# Nanobody substitutions against a Streptomyces RelE/ParE family toxin

The target was a type II toxin-antitoxin system RelE/ParE family toxin from Streptomyces.

Target sequence: MTGWEFEYDGHALASWSALPAEQRLHLDGIAARLVAAAEVKYPDDPEYGDPGVSALLQVAETPWVVSYQLHRPRRRVYIVQILGPSA

Starting nanobody, numbered sequentially along the chain: QVQLVESGGGLVQAGGSLRLSCAASGSTSSIIGYGWYRQAPGKQRDFLAVITSLGRTFYADSVKGRFTISRDNAKNTAYLQMNSLKVEDTAVYYCAAWTLENLDGGYWGQGTQVTVSS

All structures and effects on binding described here were computed, and none was measured in an experiment.

## Round 1: S53N, F58I and L103D

In the starting nanobody, the initial reference, CDR2 residue S53 grazed target E39 and V40, while F58 lay against target F6, A32 and V35. L103 in CDR3 met target R33 and A37. With all three replaced, the variant ranked far worse. No reliable binding pose emerged. Shrinking an aromatic side chain and charging a hydrophobic one could both have weakened packing, but their effects were not separable.

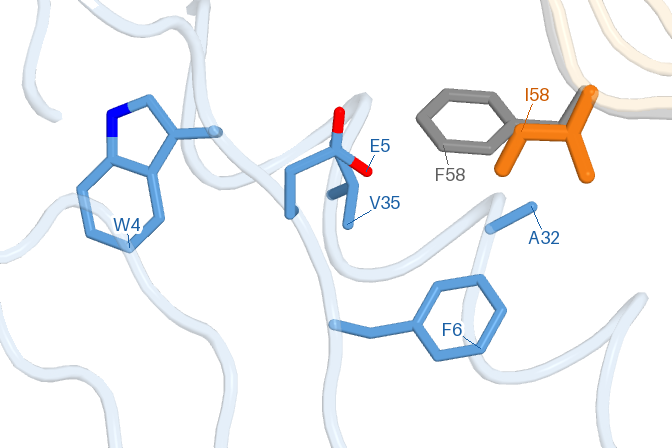
F58I is overlaid on the reference pose near target F6, A32 and V35, with the old side chain gray, the new one orange and target residues blue. Throughout, dashed lines are the polar contacts of just the one model drawn; only those that persist from model to model count as bonds in the text.

## Round 2: I32Y

I32 in CDR1 rested on A36, A37 and V40 of a target helix. Tyrosine here scored below the reference. It kept those contacts and reached target R33, and binder L100 gained target K41. However, binder Y37 lost its hydrogen bond to R33, and L103 lost both R33 and A37. The larger ring probably crowded its neighbors away from the helix.

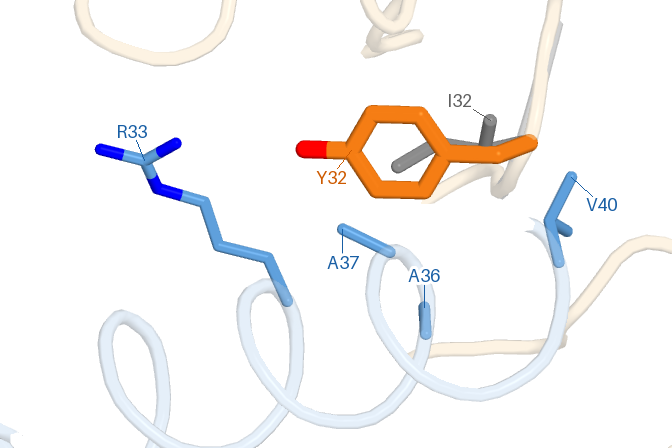
I32Y is shown with target R33, A36, A37 and V40.

## Round 3: L54I, W98Q and D104E

L54 in CDR2 contacted target E39. In CDR3, W98 lay against target R33, and D104 made only glancing contact with target R33, V59, A60 and E61. The triple substitution underperformed badly in silico, and the nanobody could not be placed with confidence. Losing the aromatic face, which suits an arginine partner, was one possible cause among the three changes.

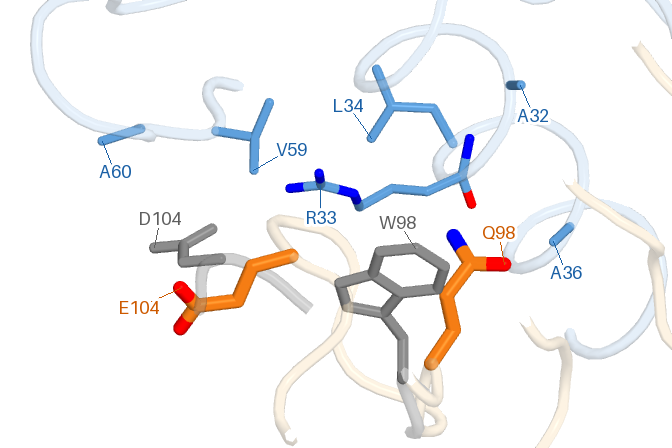
D104E and W98Q are overlaid on the reference pose near target R33, V59 and A60.

## Round 4: S53Q and D104N

Both S53, near target E39 and V40, and D104, near target R33 and V59 to E61, touched the toxin only lightly. This pair scored far above the reference and replaced it.

Q53 settled against target V40, and the backbone of binder L54 formed a hydrogen bond to target E39. N104 remained peripheral. The binder lost its Y37 hydrogen bond to R33 and its R56 salt bridge to E39. Glutamine's longer reach and the removal of a negative charge near target E61 may both have helped.

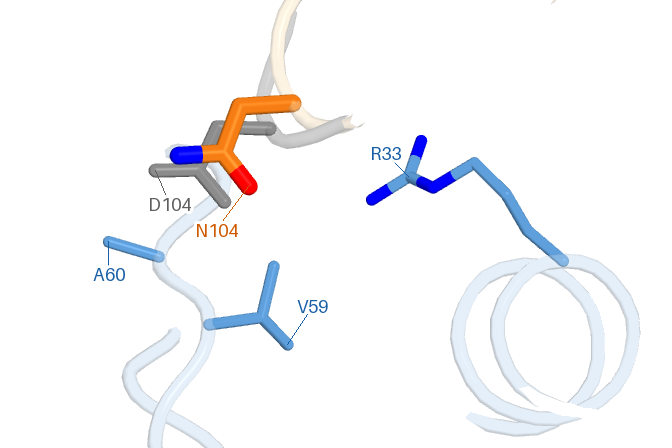
D104N is shown with target R33, V59 and A60.

## Round 5: Q53Y, R56L and W98E

Q53 contacted target V40, R56 in CDR2 formed a salt bridge with target E5, and W98 covered target R33. Substituting all three gave a variant that ranked far worse, with no dependable model of the complex. Leucine could not supply the salt bridge and glutamate had no ring to offer R33, although neither change was tested alone.

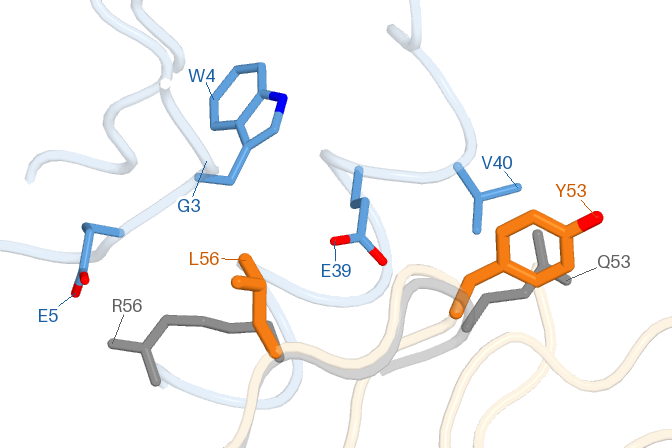
R56L and Q53Y are shown with target E5, E39 and V40.

## Round 6: I32Y and V50M

I32 sat against target A36, A37 and V40, and V50 in CDR2 against target A32. The double substitution scored far below the reference.

Both new side chains reached target R33, but Y32 gave up V40. Binder L100 and N104 gained contacts, whereas L54 lost its backbone hydrogen bond to target E39, F58 lost target F6 and L103 lost its packing against R33. As in round 2, extra bulk facing the helix seemed to disturb the surrounding fit.

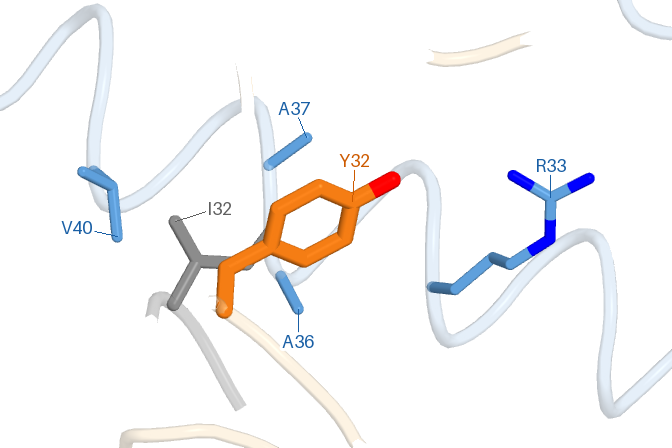
I32Y is shown beside target R33, A36, A37 and V40.

## Round 7: F58R and N104D

F58 occupied the nonpolar patch of target F6, A32 and V35, while N104 skimmed target R33 and V59 to E61. With charges at both positions, the design ranked far worse.

The pose shifted. R58 retained F6 and formed a salt bridge with target E5, but left A32 and V35, and D104 contacted V59. Binder R56 lost its own bridge to E5, and L54 its hydrogen bond to target E39. The new ion pair thus appeared merely to replace an existing one, at the expense of hydrophobic contact.

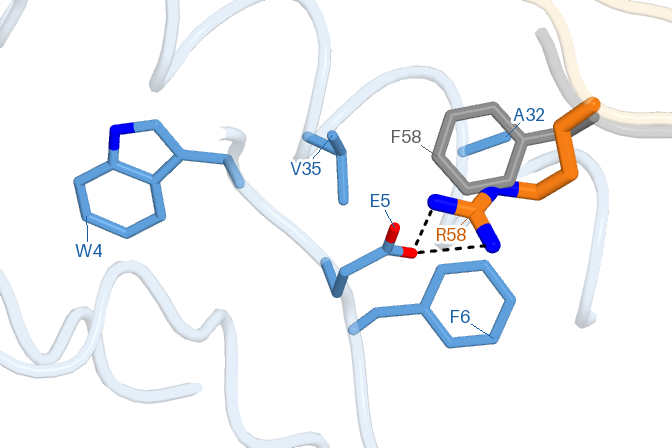
F58R is shown with target E5, F6, A32 and V35.

## Round 8: L103S

L103 lay across target R33 and A37 and made a backbone hydrogen bond to R33. This single substitution underperformed the reference by a wide margin in silico. Serine only brushed R33, losing the packing and the hydrogen bond. New contacts from binder A60 to target L25 and binder L100 to target V40 did not compensate. Leucine's nonpolar bulk probably held CDR3 against the helix.

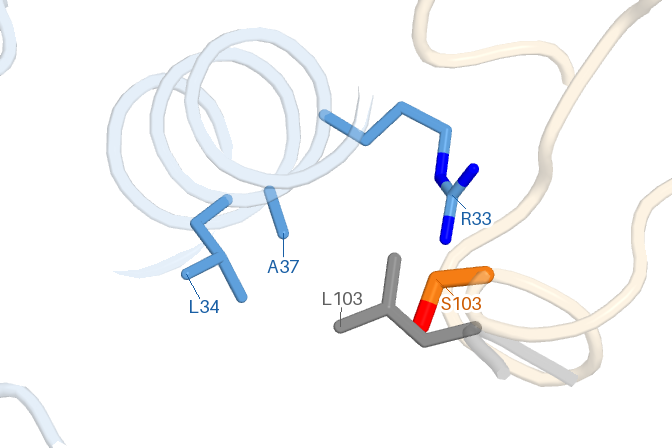
L103S is shown with target R33, L34 and A37.

## Round 9: L54Y and R56K

L54 engaged target E39 through packing and a backbone hydrogen bond, and R56 paired with target E5. The variant scored below the reference. Y54 spread over target T2, E39 and V40, but the hydrogen bond was absent. K56 preserved the salt bridge and contacted target W4. The missing hydrogen bond or lysine's different geometry may have outweighed the broader contact.

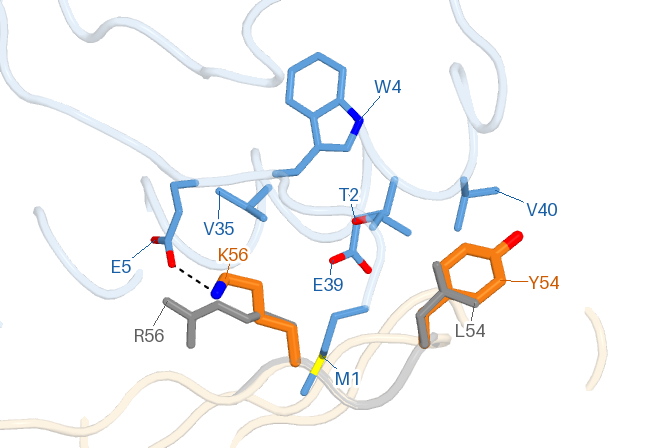
R56K and L54Y are shown with target T2, W4, E5, E39 and V40.

## Round 10: S29L, L54G and N104D

S29 in CDR1 had no persistent target contact, L54 was hydrogen-bonded to target E39, and N104 lay loosely beside target R33 and V59 to E61. The combination ranked far worse. L29 still made no lasting contact, G54 largely let go of E39, and D104 stayed marginal. A more flexible CDR2 and a renewed negative charge near E61 were both plausible causes.

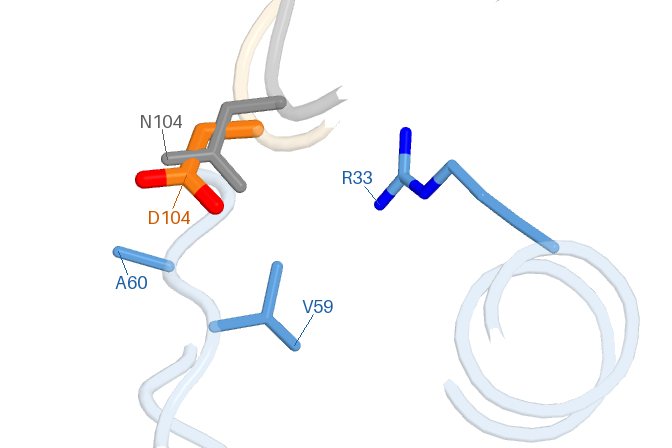
N104D is shown with target R33, V59 and A60.

## Round 11: T52W, W98S and L103W

T52 in CDR2 fitted against target A36 and E39 and hydrogen-bonded to the latter. W98 and L103 both contacted target R33, with L103 also reaching A37. The variant scored far below the reference, and its placement on the toxin was uncertain. Two new tryptophans may have been too large for their sites, while serine removed the ring beside R33.

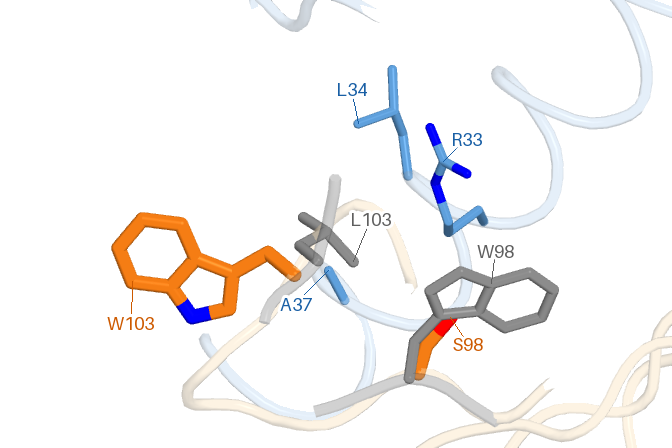
L103W and W98S are overlaid on the reference pose near target R33, L34 and A37.

## Round 12: T52V, R56F and L100Y

T52 hydrogen-bonded to target E39, R56 formed its salt bridge with target E5, and L100 in CDR3 touched target A37. In silico, these substitutions underperformed heavily and yielded no trustworthy pose. Valine resembles threonine in shape but lacks its hydroxyl, and phenylalanine is uncharged, so two target glutamates presumably lost polar partners. The effect of Y100 could not be distinguished.

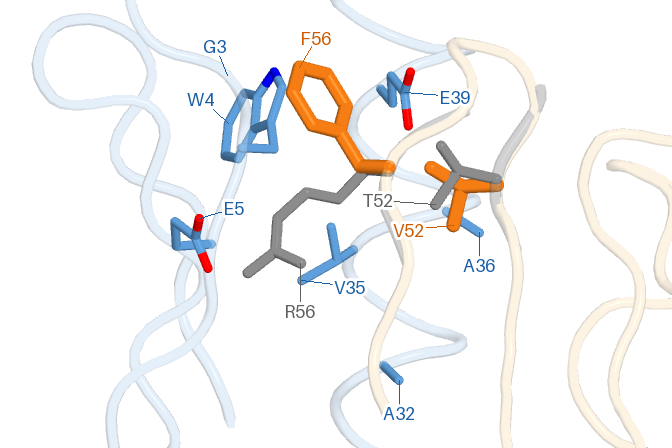
T52V and R56F are overlaid on the reference pose near target E5, A36 and E39.

## Round 13: V50W, F58L and L103D

V50 and F58 shared target A32, F58 also met target F6 and V35, and L103 covered target R33 and A37. Changing all three produced a far worse ranking and no well-defined complex. The cost of aspartate at 103 was not isolated, but it would be consistent with round 8, where a small polar residue was unfavorable on its own.

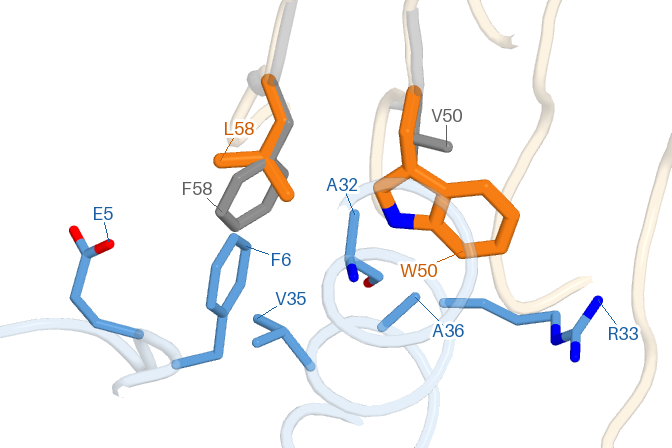
F58L and V50W are overlaid on the reference pose near target F6, A32, R33 and V35.

## Round 14: I32V, L54K and W98F

I32 contacted target A36, A37 and V40, L54 engaged target E39, and W98 lay against target R33. This variant outperformed the reference in silico and took its place.

V32 kept A36 and V40, K54 retained both the packing and the backbone hydrogen bond with E39, and F98 still met R33. Binder Q53 gained a backbone hydrogen bond to E39, N104 hydrogen-bonded to the backbone of target A60, and framework D46 reached target L25. Smaller hydrophobic residues may have eased the fit, and lysine may have complemented the acidic E39, although no salt bridge appeared. No single substitution could be credited.

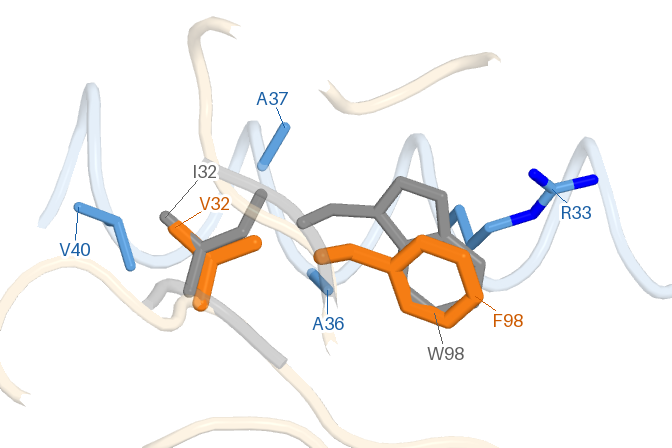
I32V and W98F are shown with target R33, A36, A37 and V40.

## Round 15: K54G and N104D

K54 lay against target E39 and hydrogen-bonded to it through the backbone, while N104 bonded to the backbone of target A60. The pair scored far below the reference.

G54 kept the hydrogen bond but not the packing, and D104 exchanged its hydrogen bond for contact with target V59. Binder Q53 lost its bond to E39, and D46 lost target L25. Every return to D104 had fared poorly, suggesting repulsion from target E61, though another substitution always accompanied it.

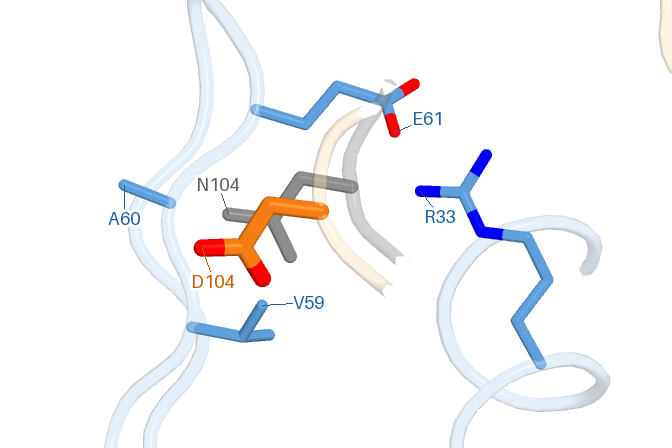
N104D is shown with target R33, V59, A60 and E61.

## Round 16: N104I

The side chain of N104 hydrogen-bonded to the backbone of target A60. Isoleucine, which cannot make that bond, ranked better and became the reference. I104 nestled against target V59 and E61, and its backbone formed a hydrogen bond to target R33. Nonpolar contact with this target strand, together with the new backbone bond, apparently outweighed the lost interaction.

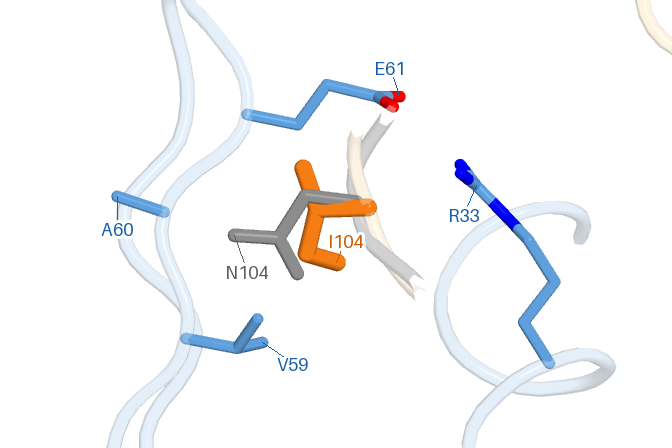
N104I is shown with target R33, V59, A60 and E61.

## The resulting design and the target's preferences

The best design combined the gains of rounds 4, 14 and 16, carrying I32V, S53Q, L54K, W98F and D104I. It ranked far better than the start, and its interface was predicted with confidence.

Final sequence: QVQLVESGGGLVQAGGSLRLSCAASGSTSSIVGYGWYRQAPGKQRDFLAVITQKGRTFYADSVKGRFTISRDNAKNTAYLQMNSLKVEDTAVYYCAAFTLENLIGGYWGQGTQVTVSS

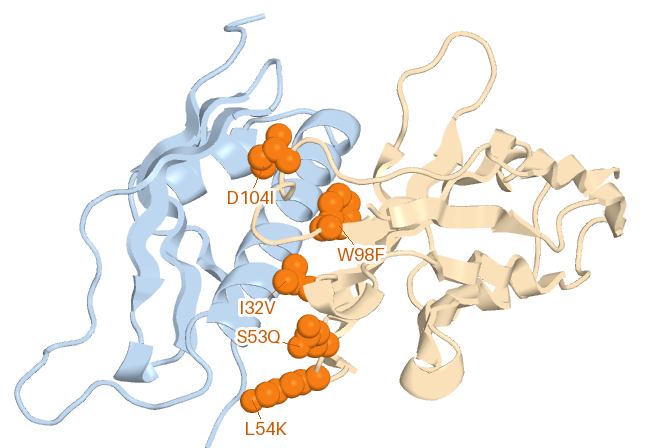
The final complex is shown with the target pale blue, the binder pale orange and side chains that differ from the start as orange spheres.

The predictions favored compact nonpolar residues against the target helix, with binder V32 at A36 and V40, V50 at A32 and L100 at A37. Aromatic residues were retained at binder 58, over target F6, A32 and V35, and at 98, beside target R33. The clearest evidence, from single substitutions, supported hydrophobic L103 and I104, which covered target R33, A37, V59 and E61 while bonding to R33 through their backbones.

The target's acidic edge appeared to want polar partners from CDR2. T52 and the backbones of Q53 and K54 hydrogen-bonded to target E39, and R56 formed a salt bridge with target E5.

The predictions disfavored tyrosine at binder 32 and serine at 103. Less certainly, because these changes came in combinations, they also argued against extra bulk at 50 or 52, glycine at 54, an uncharged residue at 56, loss of the ring at 58 or 98, and acidic residues at 103 or 104.